Side-chain swaps in a minibinder against a bacterial ArsR-type protein

The target, a bacterial HTH arsR-type domain-containing protein: MFRRSTKCEMIMTKVKIYTDEQYKIARIAKALSHPVRVYILDYIANNTKTCCYSGDLHENLDIARSTLSEHLNELKKAELIQGEINPPYIKYCINRENWALAKALFGKFFED

The starting binder, 65 residues long: SESIEELARRVLNNPRLKRKMKVLYEIAIIDDSDSSSSSSISDETLSEFALRVLSAFRIFQNLDN

Folding the sequences together gives this model.
Amino acid sequence: MFRRSTKCEMIMTKVKIYTDEQYKIARIAKALSHPVRVYILDYIANNTKTCCYSGDLHENLDIARSTLSEHLNELKKAELIQGEINPPYIKYCINRENWALAKALFGKFFED
Amino acid sequence: SESIEELARRVLNNPRLKRKMKVLYEIAIIDDSDSSSSSSISDETLSEFALRVLSAFRIFQNLDN
Repeated sequence: MFRRSTKCEMIMTKVKIYTDEQYKIARIAKALSHPVRVYILDYIANNTKTCCYSGDLHENLDIARSTLSEHLNELKKAELIQGEINPPYIKYCINRENWALAKALFGKFFED
Repeated sequence: SESIEELARRVLNNPRLKRKMKVLYEIAIIDDSDSSSSSSISDETLSEFALRVLSAFRIFQNLDN
């Protein structure tokens, strides 16, 4: 039973009712709202077959490996990239299906 | 062709598109964050958010299917 409480009231106050499409676009926008993550996407997108190894990313970024892993996880949560574990290597590729969906959603979003 | 900065300016100068960008920011950034008043976002912060999102949109466009 849902009760009036401080915790429940705060949750209700933070949550706004948006459409499923708005939530989907927003999750993608969250992943894109950091310059390192935009760089990572651009790097992968310009590579052969739109894939790269995590070691190559690290060599081209002056950040800690744990920080890079956090950024890659954010992009995976948005489903913009997918990881393949090929021991001892981890390879990341553009998720082309979700990329095409994101392109369509943002194109429609910016139409007047 | 339109630069990302020109596109962002056009979006933020259109009241309808600016409201859409604010909604994206609210959902994307304020999901569990306890910032100040809910939808009070500076134009500078919204502009930075828009620039990052629109830069990625250009990347989407360069990856033809």

The site was a mostly helical surface of the target, with nonpolar residues such as Ala26, Ala29, Leu32, Trp99, Phe106, Phe109 and Phe110 alongside the charged Asp42 and Lys103. The binder met it mainly with its second and third helices. Every structure and outcome here came from computational prediction, and binding was never measured. All swaps were in the binder, and each variant was built on and compared with the best design so far, called the template.

The first variant was Lys20His/Val53Phe. Lys20, in helix 2, lay against target Phe109 and hydrogen-bonded to its backbone, while Val53, in helix 3, touched target Ala29 and Phe106. Predicted affinity was lower. No reliable complex emerged, so crowding by the larger ring at 53 was only one possible cause.

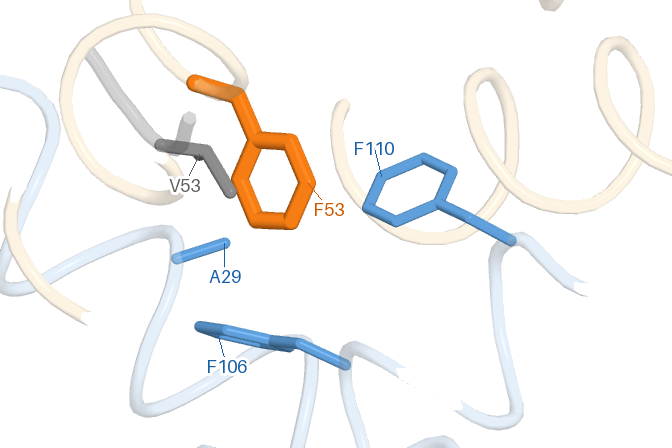
Val53Phe near target Ala29, Phe106 and Phe110, with the old side chain gray, the new one orange and target residues blue. Dashes in these pictures mark polar contacts in a single prediction; the text goes by what most predictions agree on, which may be fewer bonds.

Asn14Met/Leu54Glu changed a loop residue that grazed target Asp112 and a helix 3 leucine resting on target Phe110. The pair was predicted to be harmful, and the binder's placement became uncertain. A carboxylate may have been a poor neighbor for the nonpolar ring.

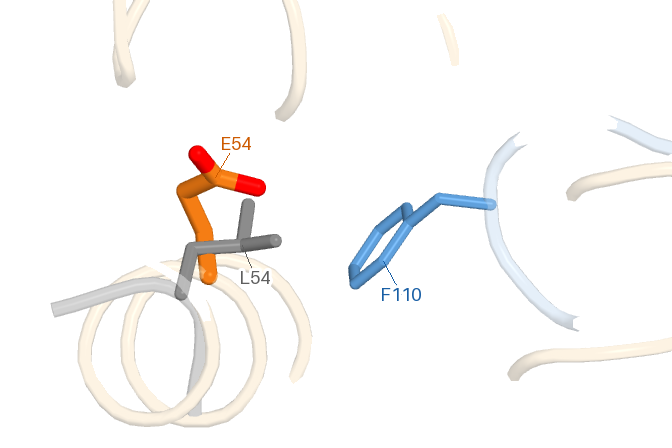
Leu54Glu beside target Phe110.

Lys20Tyr/Phe57Lys replaced the lysine bonded to target Phe109 and a helix 3 ring touching target Phe106, Gly107 and Phe110. It was predicted to be harmless but no improvement, so the template stayed. The binder shifted: Tyr20 met target Lys108 and Phe109, Lys57 touched target Phe110, and binder Arg10 hydrogen-bonded to the backbone of target Glu111. The new contacts may have offset those lost.

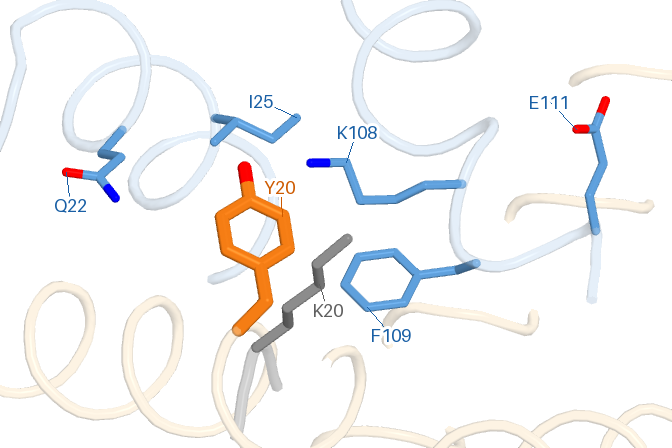
Lys20Tyr with target Lys108, Phe109 and Glu111.

Leu24Phe enlarged a helix 2 residue lying among target Ile25, Ala26 and Phe109. The predicted effect was negative. No dependable bound structure resulted, but the space that held leucine was probably ill-shaped for a rigid ring.

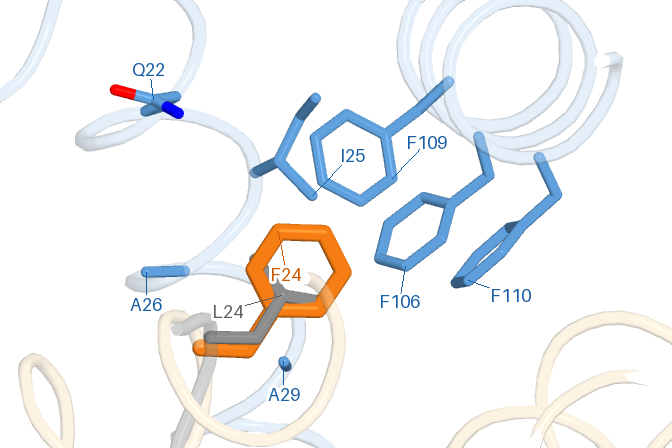
Leu24Phe among target Ile25, Ala26, Ala29 and Phe109.

Arg52Asn/Phe57Val shortened two helix 3 residues, the arginine lying along target Ser33, His34 and Pro35, and the ring against target Phe106, Gly107 and Phe110. Predicted affinity was much higher, and this became the template. Asn52 kept the same neighbors, Val57 touched only target Phe106, and binder Asp31 gained a salt bridge to target Arg27. Less bulk may have let the helices settle better, though neither swap could be credited alone.

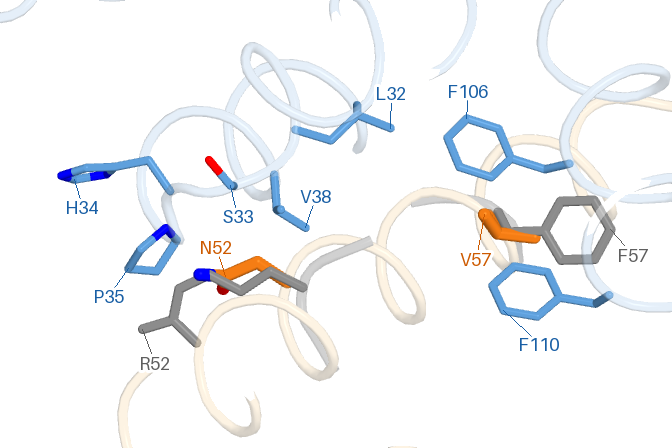
Arg52Asn/Phe57Val with target Ser33, His34, Pro35, Phe106 and Phe110.

Ile59Gln put an amide where helix 3 touched target Asp42 and Trp99. The predicted effect was strongly negative. Gln59 kept both neighbors and added a hydrogen bond to the aspartate, while binder Leu54 lost target Phe110. The bond perhaps failed to repay the cost of removing water from the amide and giving up nonpolar surface.

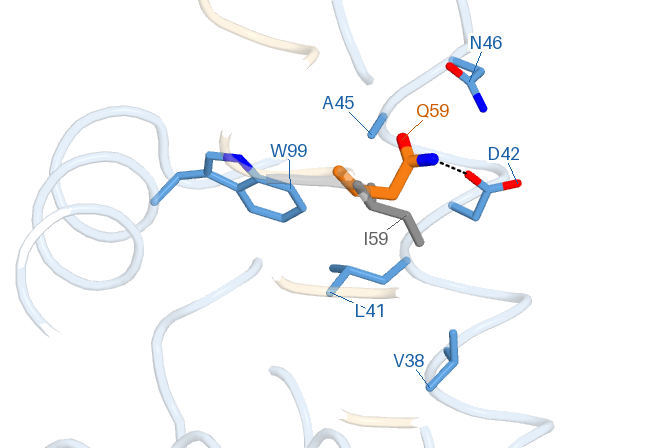
Ile59Gln near target Asp42 and Trp99.

In Leu17Ala/Ala56Glu, the helix 2 leucine had only brushed target Phe110 and Asp112, and the helix 3 alanine had sat against target Leu32. Predicted affinity was much lower, with no trustworthy placement of the binder. Forcing a long, charged side chain into a small nonpolar space was a plausible cause.

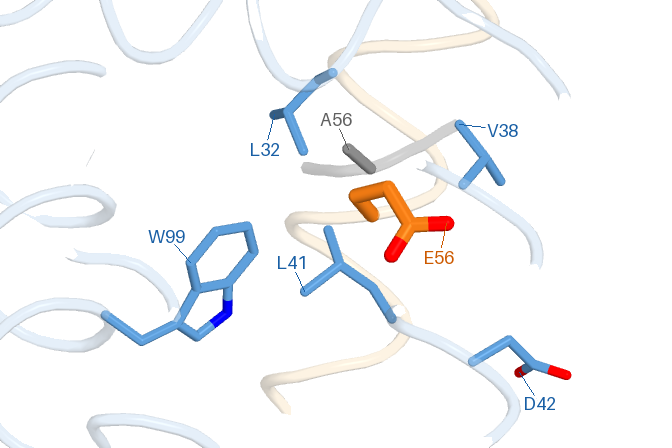
Ala56Glu with target Leu32, Val38 and Leu41.

Val57Arg/Ile59Glu altered the valine on target Phe106 and the isoleucine on target Asp42 and Trp99. It was predicted to be very harmful. The complex could not be modelled with confidence; arginine among aromatic rings and glutamate beside an aspartate could each have been costly.

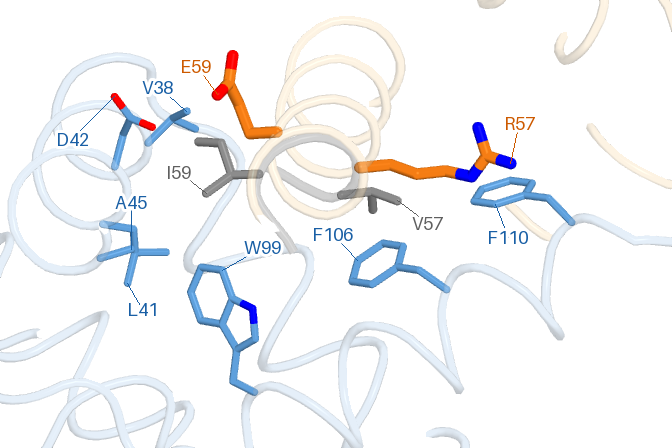
Val57Arg/Ile59Glu with target Asp42, Trp99, Phe106 and Phe110.

Lys20Met/Val57Met replaced the lysine bonded to target Phe109 and the valine touching target Phe106. Predicted affinity came out far lower. Both methionines reached target Phe110, but the backbone hydrogen bond disappeared, as did the salt bridge from binder Asp31. Binder Val53 and Leu54 also lost target Ala29 and Phe110, respectively, suggesting that the new packing displaced a better arrangement.

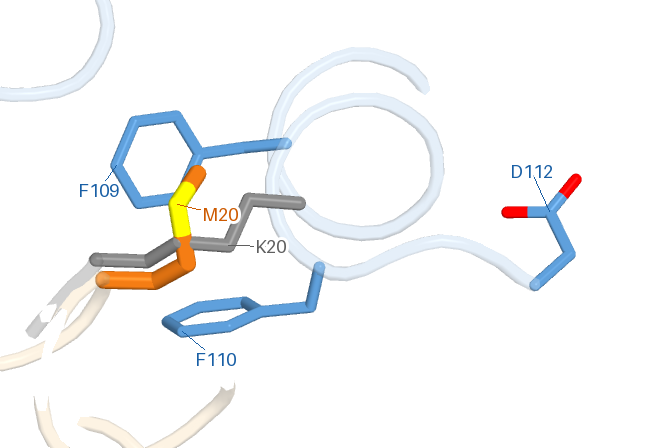
Lys20Met beside target Phe109, Phe110 and Asp112.

Val53Trp changed only the valine between target Ala29 and Phe106. The predicted effect was large and negative, and no convincing complex formed. Together with the earlier phenylalanine variant, this suggested that position 53 had no room for an aromatic ring.

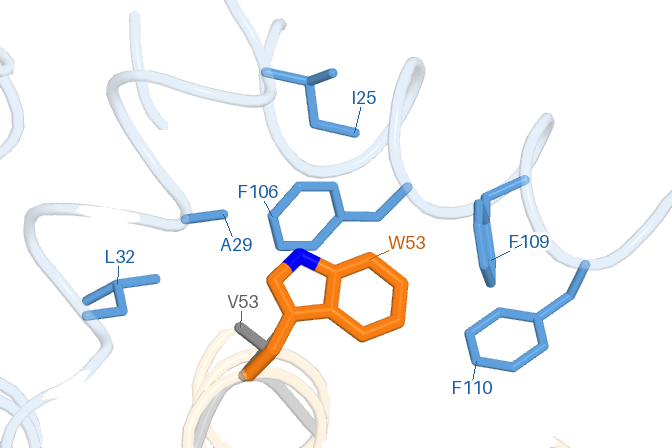
Val53Trp among target Ala29, Leu32 and Phe106.

Leu63Gln lay near the end of helix 3, where the leucine touched target Ala45 and Trp99. It was predicted to be helpful and was carried forward. Gln63 retained the tryptophan contact, and binder Phe60 traded target Phe106 for Leu41. An amide may suit this edge of the interface, though the contacts did not clearly explain the gain.

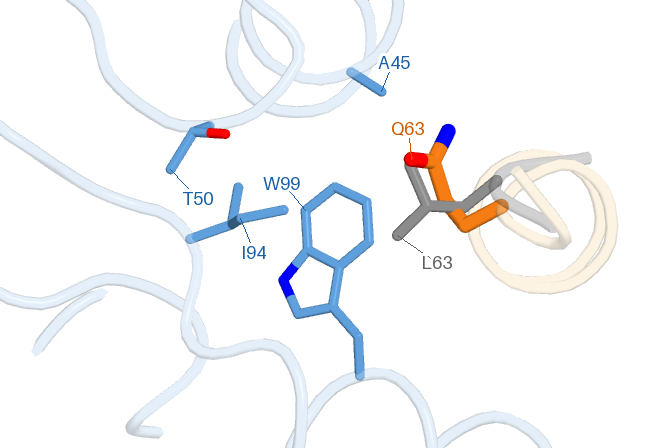
Leu63Gln near target Ala45 and Trp99.

Phe60Trp/Asp64Glu enlarged two helix 3 residues. Phe60 was surrounded by target Leu32, Leu41, Leu80, Trp99, Ala102 and Lys103, while Asp64 had no stable partner in this template. Predicted affinity was much lower. Trp60 reached target Ile28 and Phe106 but left Leu41 and Leu80, Glu64 formed a salt bridge with target Lys103, and binder Leu54 lost target Phe110. The bulky indole may have pushed the helix out of position.

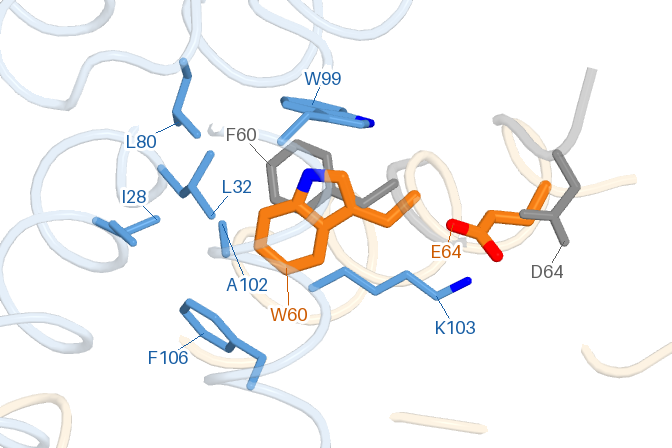
Phe60Trp/Asp64Glu with target Ile28, Leu32, Trp99, Lys103 and Phe106.

Leu24Asp/Ile30Val, in helix 2, changed the leucine contacting target Ile25, Ala26, Ala29 and Phe109 and an isoleucine skimming target Tyr18. The pair was predicted to be highly harmful. Asp24 kept only target Ala26 and Phe109, and Val30 made no lasting contact. A short, charged side chain in a hydrophobic patch was the likelier problem.

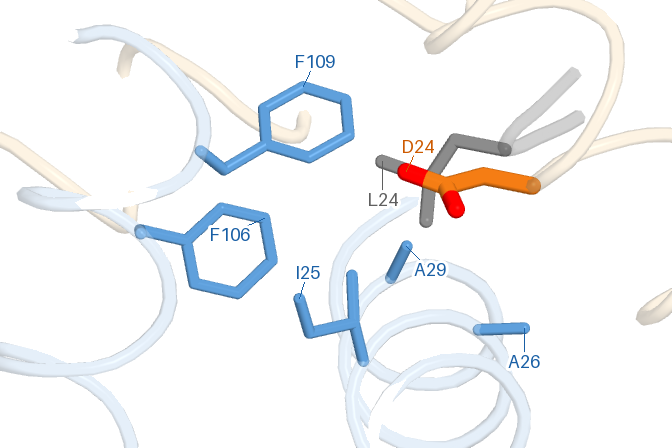
Leu24Asp among target Ile25, Ala26, Ala29 and Phe109.

Lys20Ser isolated the lysine that lay on target Phe109 and bonded to its backbone. The predicted effect was strongly negative. Ser20 still touched that residue but made no hydrogen bond, probably for lack of reach. The bond appeared important in this arrangement; the earlier tyrosine variant had managed without it, but with a second swap and a shifted binder.

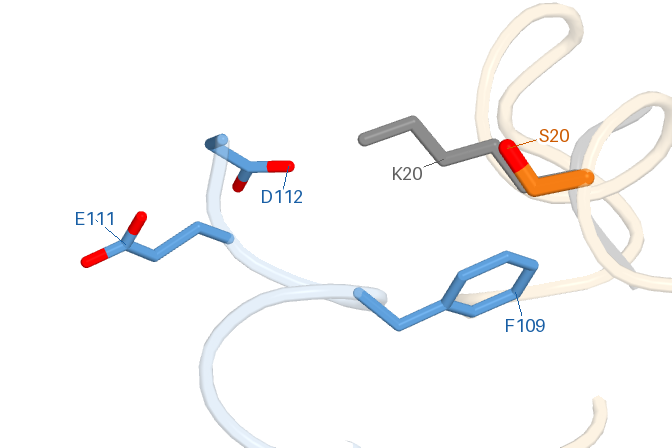
Lys20Ser with target Phe109, Glu111 and Asp112.

Asn14Tyr/Lys20Met swapped the same lysine on target Phe109 along with the loop asparagine grazing target Asp112. Predicted affinity was far lower. Tyr14 found no steady partner, and Met20 touched the phenylalanine without bonding to its backbone. Methionine has much of lysine's length but no amino group, which again pointed to the polar tip.

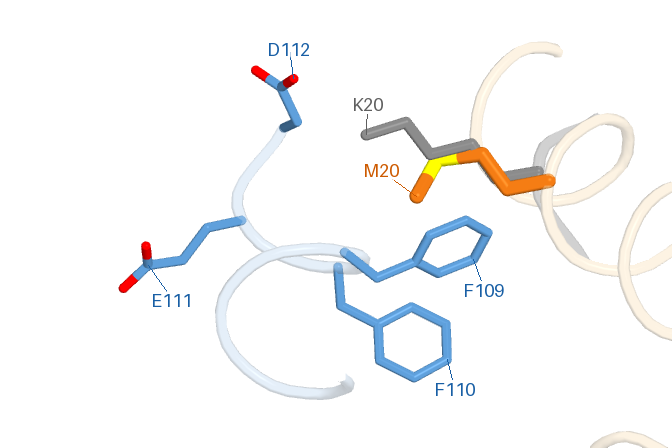
Lys20Met near target Phe109, Phe110, Glu111 and Asp112.

Ser55Trp/Phe60Met changed a helix 3 serine that scarcely reached target Val38 and the ring enclosed by target Leu32, Leu41, Leu80, Trp99, Ala102 and Lys103. The predicted effect was positive, and both swaps entered the template. Trp55 spread over target Pro35, Val38 and Tyr39, Met60 kept target Trp99, Ala102 and Lys103, and binder Ala56 gained target Val38. Covering more nonpolar surface probably helped, although the two contributions were not separated.

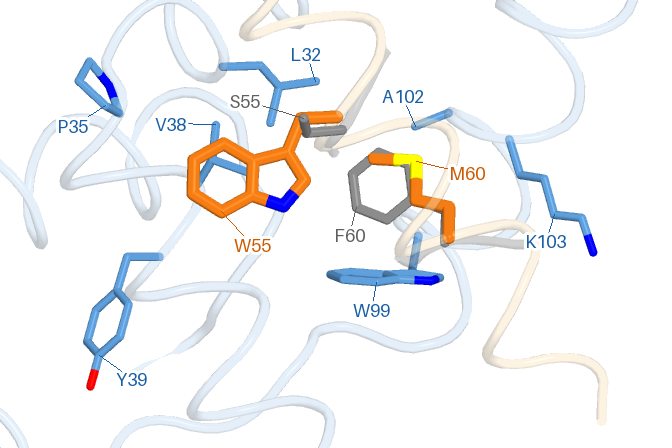
Ser55Trp/Phe60Met with target Pro35, Val38, Tyr39, Trp99, Ala102 and Lys103.

Val11Ile lengthened a helix 1 residue in marginal contact with target Phe110. Predicted affinity was essentially unchanged, and the swap was not kept. Ile11 rested more fully on the ring, apparently too peripheral a gain to matter.

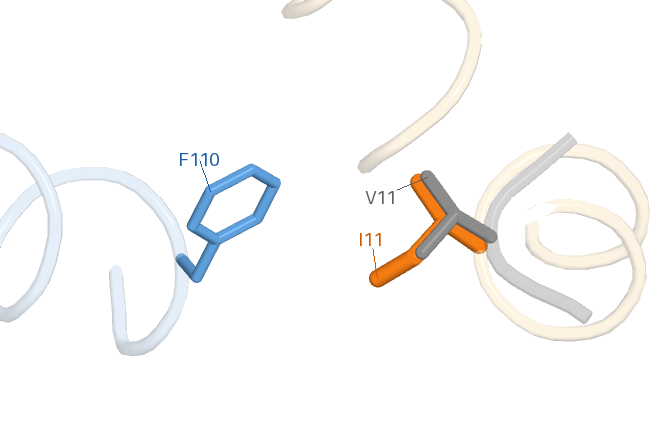
Val11Ile beside target Phe110.

Val53Phe/Met60Asp replaced the valine on target Ala29 and Phe106 and the methionine on target Trp99, Ala102 and Lys103. It was predicted to be very harmful, and the bound arrangement was unresolved. Excess bulk at 53 and a buried charge at 60 were both plausible causes.

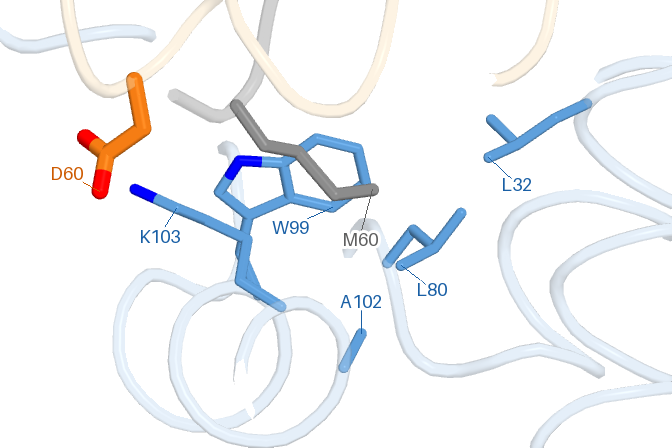
Met60Asp among target Leu32, Leu80, Trp99, Ala102 and Lys103.

Leu17Gly removed a helix 2 side chain that lightly touched target Phe110. Predicted affinity was lower. Gly17 made no stable contact and binder Met21 lost target Phe109, although binder Lys20 gained a salt bridge to target Asp112 and binder Asn52 a hydrogen bond to the backbone of target Ser33. The flexible glycine may have loosened the helix.

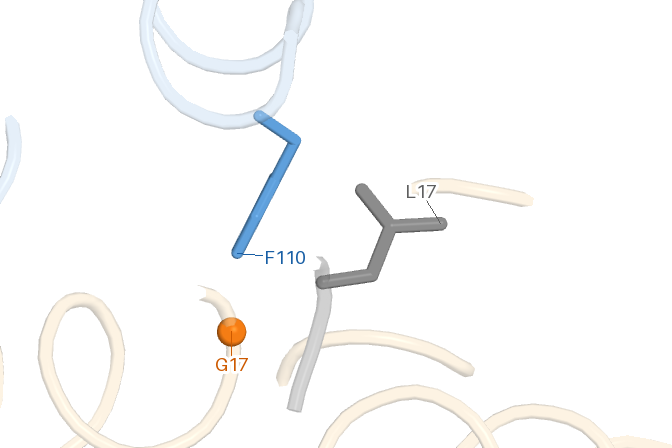
Leu17Gly beside target Phe110.

The best design carried Arg52Asn/Ser55Trp/Phe57Val/Phe60Met/Leu63Gln. Its predicted affinity was much higher than that of the starting binder, and its interface was modelled with confidence.

Its sequence: SESIEELARRVLNNPRLKRKMKVLYEIAIIDDSDSSSSSSISDETLSEFALNVLWAVRIMQNQDN

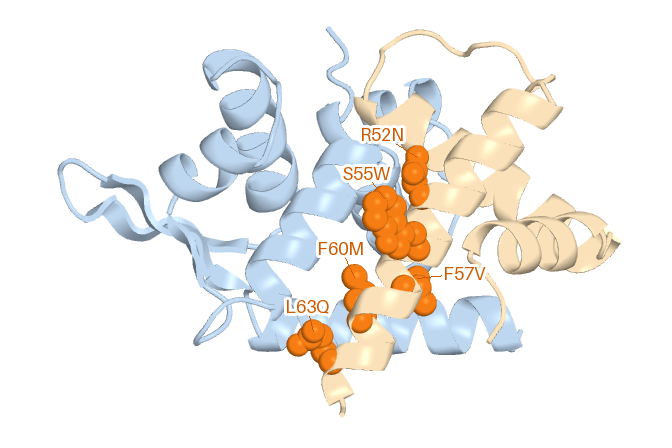
The final complex, with the target pale blue, the binder pale orange and the side chains that differ from the start as orange spheres.

Against this target, the predictions favored two helices presenting a closely fitted, mostly nonpolar face. On binder helix 2, that meant leucine at 24 against target Ile25, Ala26, Ala29 and Phe109, and lysine at 20 to reach the backbone of target Phe109 and Asp112. Binder Met21 and Ile27 added packing, and binder Asp31 and Asp32 paired with target Arg27 and Lys30, though none of these was varied.

On binder helix 3, the predictions favored small nonpolar residues at 53 and 56, leucine at 54, isoleucine at 59 and glutamine at 63. Asn52 with Val57, and Trp55 with Met60, were favored as pairs, the tryptophan covering target Pro35, Val38 and Tyr39. They argued against aromatic rings at 24 and 53 and glycine at 17 and, from combined swaps only, against tryptophan at 60 and acidic residues at 24, 54, 56, 59 and 60. An added hydrogen bond or salt bridge was no guarantee of higher predicted affinity when nonpolar packing was lost with it.